Antibody edits on a bacterial DNA primase

The surface this antibody covers is a stretch of beta strands and connecting loops, where charged side chains mingle with hydrophobic ones. It belongs to a DNA primase from Roseobacteraceae, possibly a single domain of it. Every structure and binding effect here is computed by a model, and none is measured at the bench.

Target: MTLTNLIDLLAEWLPDGRRIGREWVALNPTRADRSPGSFRINMDNCLWADFATDDKGGDAISLFAYLNGLQQGQAARALAQRLGVQA

Starting antibody Fv: VH: EVQLVESGGGLVQPGGSLRLSCVASGLTFDGYSVSWVRQAPGKGLEWVSAILPTGGSIYYSDSVKGRFTISRDSSMNTLYLQMDSLRVEDTAVYFCAREPDVEEPEVVGIGGLFLYWGQGTLVTVSS VL: QSVVTQPPSVSAAPGQKVTISCSGGSFGDENVTASWYQQLPGTAPKLLIYDNNKRPSGIPDRFSGSKSGTSATLDITGLQTGDEADYYCGTFDLSLNSDVFGGGTKLTVL

Predicted starting complex, target first:
């Protein structure tokens, strides 16, 4: 996944977020988040963390799983279908 | 009052090592991207390295990869640059810098932002 | 040296306008932005413009920026002798995966 493609996905998944340098910074939609800046995604590699809850992950599959309440295998299949059959 | 203070510069021979420190007051490094930027005497600015809050992701310019190591100590609010295998071309004033506070609700594209700066520390590499 | 090009110097009289250009890098990508820094003699750089055209708090509106096509510009109006400094553009280079600065422009106020 290129940096440009990840920007498009993050804008779709986290539309209230914004880019600061190499990171996407957003409110965490999985909770009643009122502290801007606690939920960050590295746009080079999709490492992500919520510094308020210590939730974290290392890739787009784990982020998609987290945002949609899916098991990692379910998220992998759903994301592959969305991006095409070769994921 | 916000202040970044670099230290650890000095005179060193080629092949030597130095460790730079940058201590912040009035703002935190924890949870923010922080960088080293250098400026050779009479020359322009050159980005050196950055450490990001997500997973401790670390980036280096090609000119220093494998020789320099960036790190931070959140409890001491301090950024470090370990410089090994120093070369004459590493001679420069070294600045630390931090990104803006994240309270701004604006979309910001790709590109590093260096809002807070220290006054720099001079590293001279000379035989 | 920088992969991003600026003129080495510009000059204008007090009260006039000057434009400093910055070209190259990855400016053709819509997601790449420009920033501008002022460096007075003997001091650390100061952020003037970020995200192409936005000013941090405390920067007067006579400093303005824009990005179009493959280049970015800094406009300074109402020039003052205190504006005499070196000016650097900053951006991201996608091929290097690195932050980069232009080579700098020395502004002389005549």
């Amino acid at each position: 996944m290129t940096l440009t493609n990840l920007i498009d996905l993050l804008a779709e998944w986290l539309p209230d977020g914004r880019r600061i340098g190499r990171e996407w910074v957003a409110l965490n939609p999985t909770r009643a988040d009122r502290s801007p800046g606690s939920f960050r995604i590295n746009m080079d590699n999709c490492l992500w963390a919520d510094f308020a809850t210590d939730d974290k992950g290392g890739d787009a599959i784990s982020l998609f799983a987290y945002l949609n309440g899916l098991q990692q295998g379910q998220a992998a299949r759903a994301l592959a279908q969305r991006l095409g059959v070769q994921a | 009052e916000v202040q970044l203070v670099e230290s650890g510069g000095g005179l060193v021979q080629p092949g030597g090592s130095l460790r730079l420190s940058c201590v912040a007051s009035g703002l935190t490094f924890d949870g923010y991207s922080v960088s080293w930027v250098r400026q050779a005497p009479g020359k322009g600015l050159e980005w050196v390295s950055a450490i990001l809050p997500t997973g401790g992701s670390i980036y280096y310019s090609d000119s220093v990869k494998g020789r320099f190591t960036i790190s931070r100590d959140s409890s001491m609010n301090t950024l470090y640059l370990q410089m090994d295998s120093l070369r004459v071309e590493d001679t420069a004033v070294y600045f630390c810098a931090r990104e803006p506070d994240v309270e701004e609700p604006e979309v910001v594209g790709i590109g590093g932002l260096f809002l807070y700066w220290g006054q720099g520390t001079l590293v001279t590499v000379s035989s | 040296q920088s992969v991003v090009t600026q003129p080495p110097s510009v000059s204008a009289a007090p009260g006039q306008k000057v434009t400093i250009s910055c070209s190259g890098g990855s400016f053709g990508d819509e997601n790449v932005t420009a920033s501008w820094y002022q460096q007075l003699p003997g001091t650390a750089p100061k952020l003037l413009i970020y995200d192409n055209n936005k000013r941090p708090s405390g920067i007067p509106d006579r400093f303005s920026g824009s990005k179009s096509g493959t280049s970015a510009t800094l406009d300074i109006t109402g020039l003052q002798t205190g504006d005499e400094a070196d000016y650097y553009c900053g951006t991201f280079d996608l091929s290097l995966n690195s932050d980069v600065f232009g080579g700098g422009t020395k502004l002389t106020v005549l």

Residues are numbered sequentially along each chain, without an antibody numbering scheme. Each candidate is compared with the parent, the best design so far.

What do heavy-chain p.Tyr59Glu, p.Val102Tyr and p.Gly109Tyr do together? Tyr59, in CDR-H2, packs against target Arg22 and Asp44 and hydrogen-bonds to Asn42 and Asp44. In CDR-H3, Val102 touches target Gly37 and bonds through its backbone to Arg18, while Gly109 grazes Arg19 and Gly21.

Prediction: The candidate is a poorer predicted binder, with no reliable placement on the target. Losing one ring or crowding in two others could be responsible.

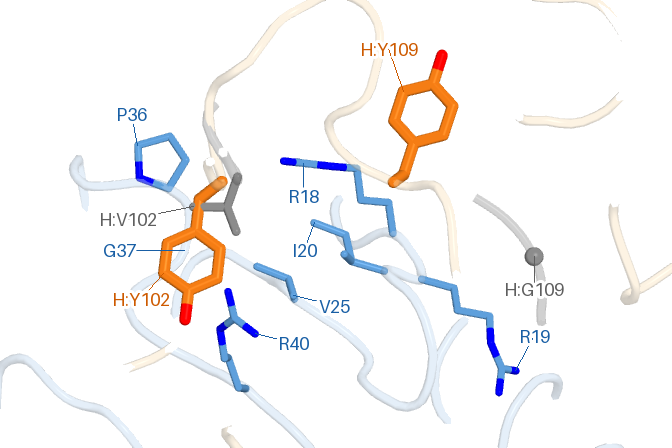
Heavy-chain p.Val102Tyr and p.Gly109Tyr overlaid on the parent's pose near target Arg18, Arg19 and Gly37, with old side chains gray, new ones orange and target residues blue. Dashes in these pictures mark polar contacts in a single prediction; the text counts only contacts that most of the models share.

How does heavy-chain p.Val108Glu fare? This CDR-H3 valine only brushes target Arg18, Arg19 and Ile20.

Prediction: Computed affinity is essentially unchanged, and the parent stays. Glu108 packs against Arg18 and heavy-chain Gly109 gains a backbone hydrogen bond with target Arg19, but no salt bridge forms.

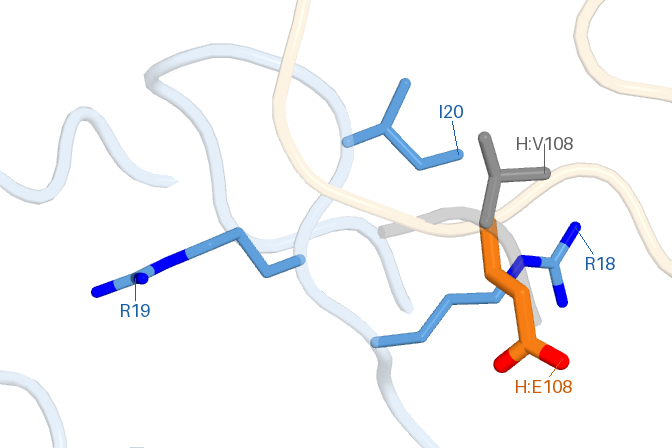
Heavy-chain p.Val108Glu near target Arg18, Arg19 and Ile20, with the parent overlaid on the new pose.

What about light-chain p.Asn97Asp, in CDR-L3? The asparagine hydrogen-bonds to target Arg22 through both backbone and side chain.

Prediction: The calculation has no real preference, so Asn97 remains. Aspartate keeps the backbone bond and forms a salt bridge with Arg22, perhaps merely trading one polar contact for another.

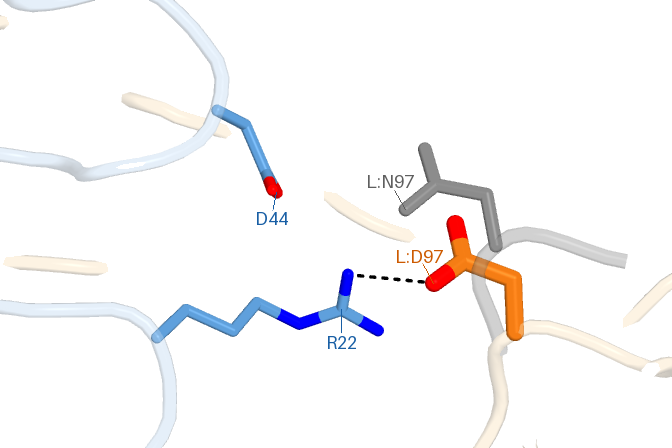
Light-chain p.Asn97Asp beside target Arg22 and Asp44.

What follows from heavy-chain p.Gly31His? This CDR-H1 glycine lies just within reach of target Arg40.

Prediction: The edit is expected to enhance affinity and enters the parent. His31 packs against target Phe51, probably supplying a ring-to-ring contact that glycine cannot offer.

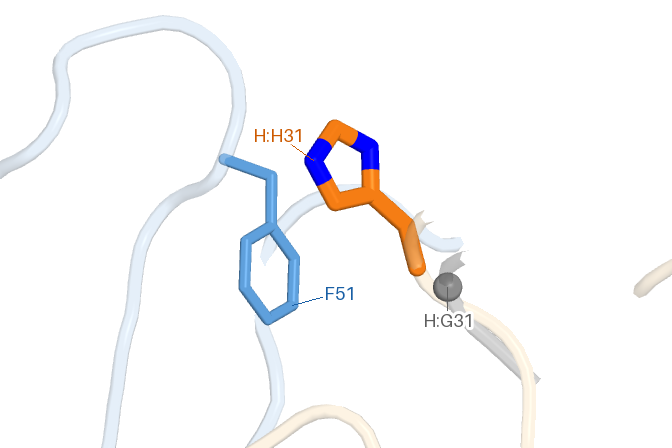
Heavy-chain p.Gly31His beside target Phe51.

How do heavy-chain p.Tyr59Lys, p.Val107Ala and p.Val108Ile compare? Tyr59 holds target Arg22, Asn42 and Asp44, whereas both CDR-H3 valines merely skim Arg18 and Arg19, with Val108 also near Ile20.

Prediction: The trio is strongly disfavored by the calculation, which finds no convincing complex. Tyr59 has the most contacts to lose, though this candidate cannot separate the edits.

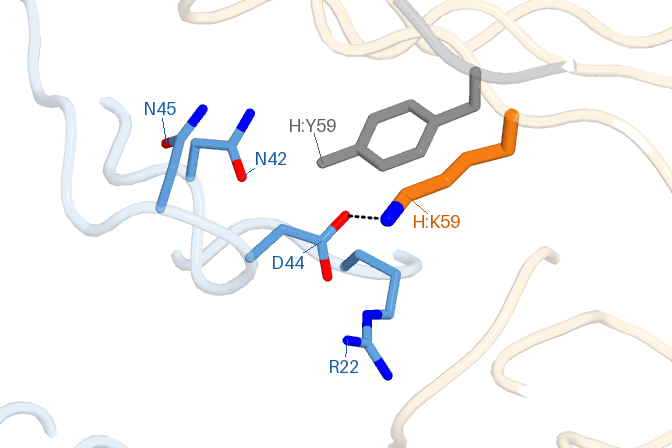
Heavy-chain p.Tyr59Lys among target Arg22, Asn42, Asp44 and Asn45.

What happens with heavy-chain p.His31Tyr and p.Val102Phe plus light-chain p.Ser98Trp? His31 rests on target Phe51, Val102 now sits against Ile20, Val25 and Gly37, and Ser98 grazes Arg22.

Prediction: This is a much poorer predicted binder, and its position is uncertain. Three larger side chains may overfill the interface. Both aromatics tried at heavy-chain 102 occur in losing candidates, but neither is tested alone.

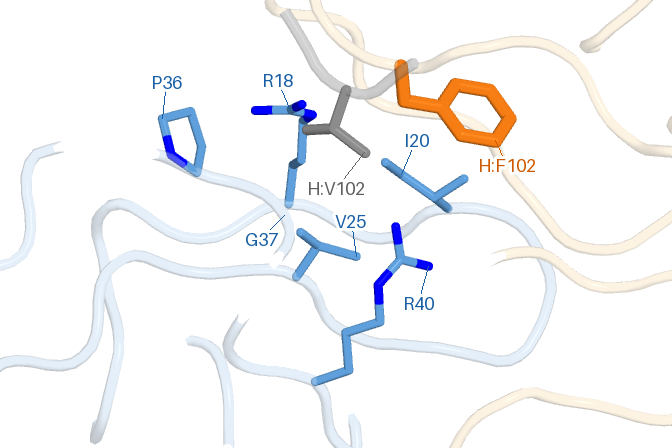
Heavy-chain p.Val102Phe near target Ile20, Val25 and Gly37.

And heavy-chain p.Tyr59Lys by itself? The tyrosine spans target Arg22, Asn42 and Asp44.

Prediction: This one edit is expected to reduce affinity sharply, again leaving no dependable pose. Candidates with either charge here lose, suggesting that the site needs tyrosine's combination of flat ring and hydrogen-bonding hydroxyl.

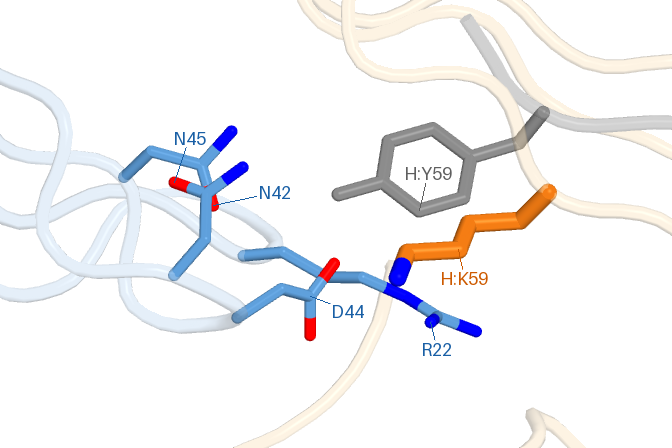
Heavy-chain p.Tyr59Lys with target Arg22, Asn42 and Asp44.

Where does heavy-chain p.Leu52Met lead? This CDR-H2 leucine lies against target Arg22 and Glu23.

Prediction: The candidate is a better predicted binder and becomes the parent. Met52 touches the same pair, while heavy-chain Ser57 gains a hydrogen bond to target Asn45, Val102 regains its backbone bond to Arg18, and Val107 packs on Ile20. The flexible, unbranched side chain may let the surrounding loops settle.

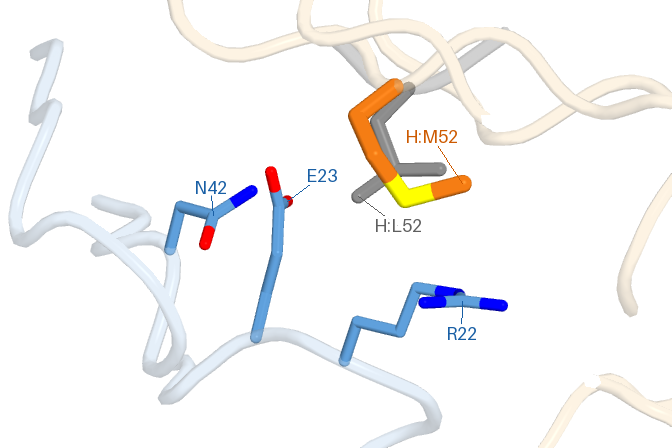
Heavy-chain p.Leu52Met beside target Arg22, Glu23 and Asn42.

What comes of heavy-chain p.Gly55Ser, p.Ser57Thr and p.Ile110Val? In CDR-H2, Gly55 brushes target Leu47 and Ser57 hydrogen-bonds to Asn42 and Asn45. In CDR-H3, Ile110 packs against target Arg19.

Prediction: The set is disfavored by the calculation. The antibody shifts, Thr57 makes neither hydrogen bond, and Val110 only skims target Ile20. New contacts, including a salt bridge from light-chain Asp51 to target Arg18, apparently fail to compensate.

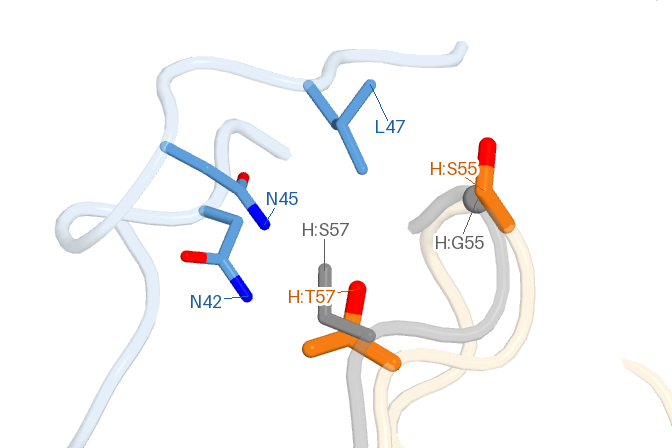
Heavy-chain p.Ser57Thr and p.Gly55Ser near target Asn42, Asn45 and Leu47.

What of heavy-chain p.Thr54Val, p.Ile110Val and p.Gly111Thr? Thr54, in CDR-H2, hydrogen-bonds to target Glu23 and packs against it, Arg40 and Leu47. Ile110 leans on target Arg19, and neighboring Gly111 grazes Gly21.

Prediction: Favored by the calculation, all three edits pass into the parent. The pose shifts, and Val54 gives up Glu23 to nestle against target Arg40, Leu47, Trp48, Ala49 and Phe51. Thr111 packs on target Val25 and Arg40, while Val110 makes little contact. Heavy-chain Val102 and Glu103 reach target Ser35, and Trp47 meets Arg22, though backbone bonds to Arg18 disappear. Better hydrophobic packing plausibly outweighs the lost bonds, but no single edit can claim the gain.

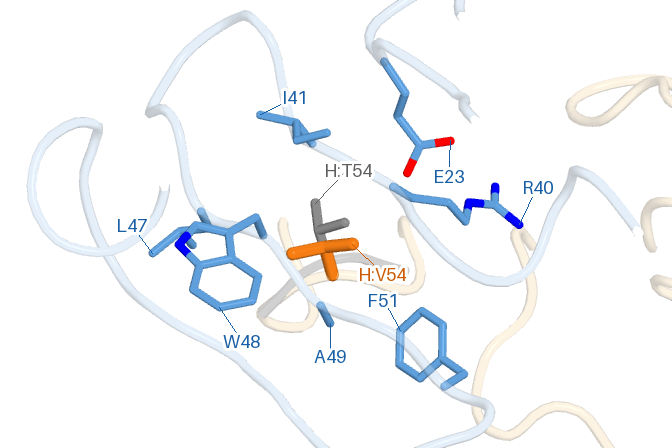
Heavy-chain p.Thr54Val among target Glu23, Arg40, Leu47, Trp48, Ala49 and Phe51.

What does heavy-chain p.Gly109Val bring? The glycine now lightly touches target Arg18, Ile20 and Pro36.

Prediction: The edit is expected to reduce affinity. Val109 packs on target Pro36 and Gly37, but heavy-chain Val102 loses target Ser35 and Thr111 loses Val25. CDR-H3 may need glycine's small size or flexibility here, which would also fit the earlier tyrosine candidate.

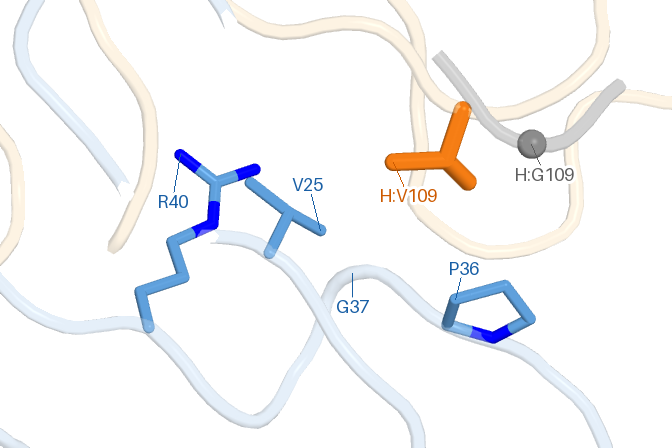
Heavy-chain p.Gly109Val near target Val25, Pro36 and Gly37.

How do heavy-chain p.Pro53Val and p.Glu103Trp fare with light-chain p.Asp99Asn? Pro53, in CDR-H2, packs against target Glu23, Arg40 and Phe51. Glu103 hydrogen-bonds to target Ser35, and Asp99, in CDR-L3, forms a salt bridge with Arg22.

Prediction: The result is a far poorer predicted binder. Val53 keeps only Phe51, Trp103 moves to target Phe51 and Ala52, and Asn99 retains just a hydrogen bond to Arg22. Heavy-chain His31 also loses Phe51. Several anchors weaken at once, so the cause may be shared.

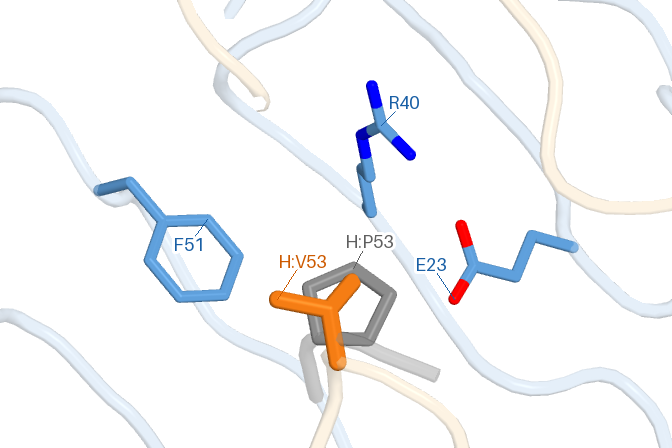
Heavy-chain p.Pro53Val beside target Glu23, Arg40 and Phe51.

What about heavy-chain p.Pro53Ala, p.Ser57Thr and p.Glu104Ile? Pro53 meets target Glu23, Arg40 and Phe51, Ser57 bonds to Asn42 and Asn45, and Glu104, in CDR-H3, has no lasting target contact.

Prediction: The calculation disfavors this combination. Ala53 retains only Phe51, Thr57 only Asn45, and Ile104 still finds no steady partner. Heavy-chain Val102 and Glu103 release target Ser35, hinting at a disturbed CDR-H3.

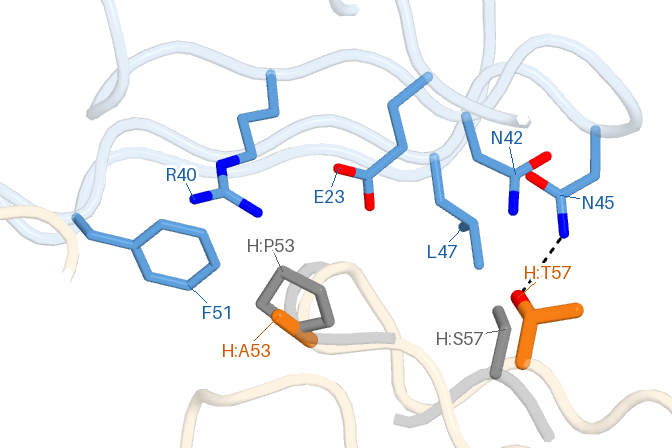
Heavy-chain p.Pro53Ala and p.Ser57Thr near target Arg40, Asn42, Asn45 and Phe51.

What does heavy-chain p.Ser57Thr do alone? Serine's partners are target Asn42 and Asn45.

Prediction: Expected affinity stays about level, and the parent is kept. Thr57 bonds only to Asn45, so the Asn42 bond seems dispensable, and this edit alone is unlikely to explain the preceding loss.

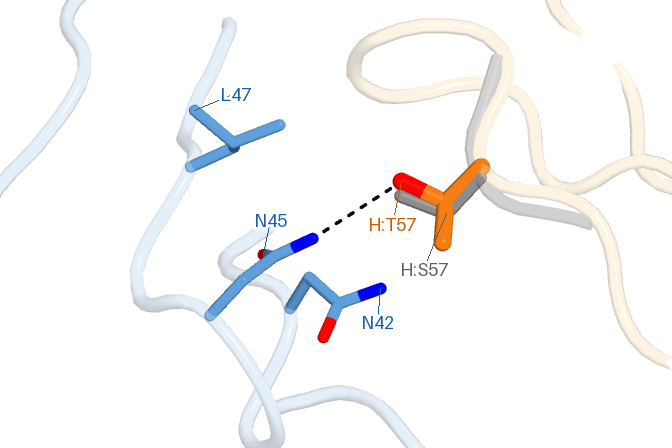
Heavy-chain p.Ser57Thr near target Asn42, Asn45 and Leu47.

And heavy-chain p.Glu104Ile alone? The glutamate holds nothing on the target consistently.

Prediction: It is strongly disfavored by the calculation, more so than the trio containing it. Ile104 just brushes target Pro36, while heavy-chain Val102 and Glu103 lose target Ser35 and Thr111 loses Val25. Its own contacts do not explain the drop. Glutamate may support the loop's shape or complement the arginine-rich surface from a distance.

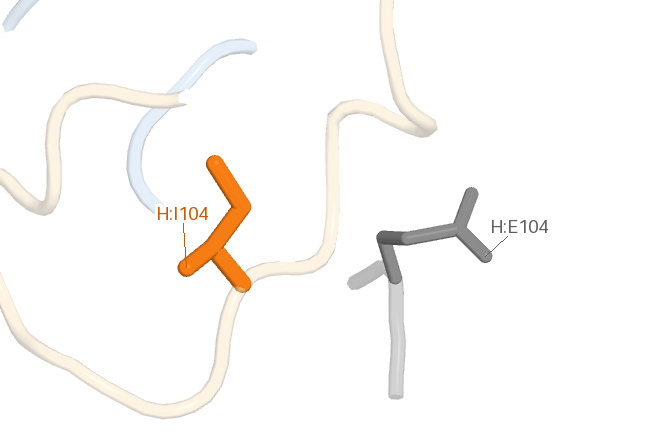
Heavy-chain p.Glu104Ile, with the parent overlaid on the new pose and no target residue close enough to draw.

What happens with light-chain p.Asn97Trp? The asparagine now hydrogen-bonds to target Asp44 and, through its backbone, to Arg22.

Prediction: The edit is expected to reduce affinity greatly. Trp97 keeps the backbone bond and packs against target Leu3, Arg22, Met43 and Asp44, but the Asp44 hydrogen bond goes, as do the CDR-H3 contacts with Ser35 and Val25. Since aspartate is tolerated in an earlier parent, bulk may be the trouble, levering the antibody out of place.

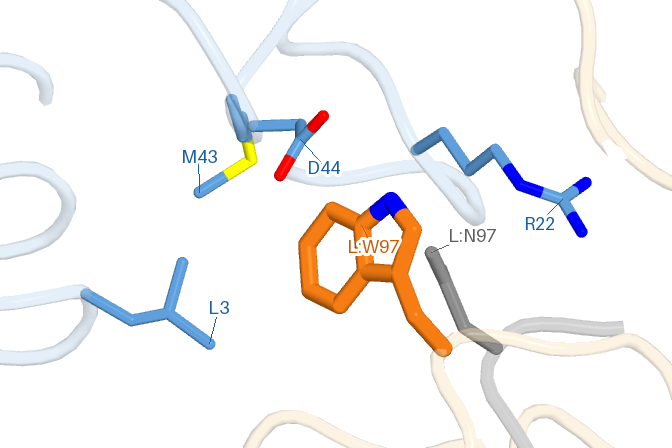
Light-chain p.Asn97Trp among target Leu3, Arg22, Met43 and Asp44.

The best design overall carries heavy-chain p.Gly31His, p.Leu52Met, p.Thr54Val, p.Ile110Val and p.Gly111Thr. It is a much better predicted binder than the starting antibody, and its interface is modelled with confidence.

Final design: VH: EVQLVESGGGLVQPGGSLRLSCVASGLTFDHYSVSWVRQAPGKGLEWVSAIMPVGGSIYYSDSVKGRFTISRDSSMNTLYLQMDSLRVEDTAVYFCAREPDVEEPEVVGVTGLFLYWGQGTLVTVSS VL: QSVVTQPPSVSAAPGQKVTISCSGGSFGDENVTASWYQQLPGTAPKLLIYDNNKRPSGIPDRFSGSKSGTSATLDITGLQTGDEADYYCGTFDLSLNSDVFGGGTKLTVL

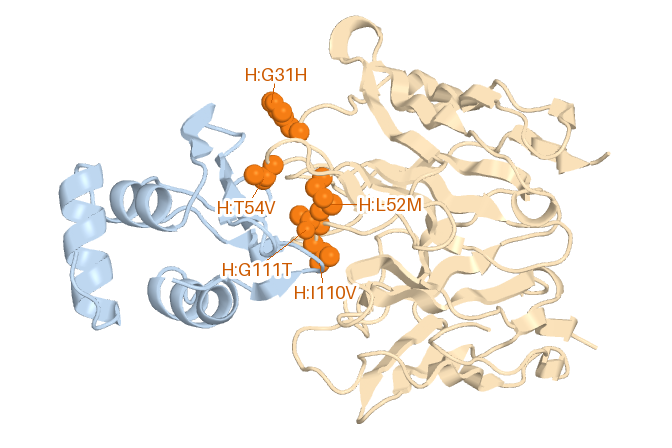
The whole final complex, with side chains that differ from the start shown as orange spheres.

What, then, does this target want? Around its Leu47, Ala49 and Phe51, the predictions favor compact packing from heavy-chain Pro53 and Val54, with the His31 ring against Phe51. At target Arg22, Asn42 and Asp44 they favor heavy-chain Tyr59, supported by flexible Met52 and small, polar light-chain Asn97. A small hydroxyl side chain at heavy-chain 57 suits target Asn45.

In the favored design, acidic side chains pair with the target's arginines: heavy-chain Glu99 with Arg40, light-chain Asp51 with Arg18 and light-chain Asp99 with Arg22. CDR-H3 holds target Ser35 through Val102 and Glu103, and Val25 through Thr111, and it fares best with Gly109 and Glu104 intact. The predictions argue against a charge at heavy-chain 59, isoleucine at heavy-chain 104, and added bulk at heavy-chain 109 or light-chain 97, where new local packing comes at the expense of contacts elsewhere.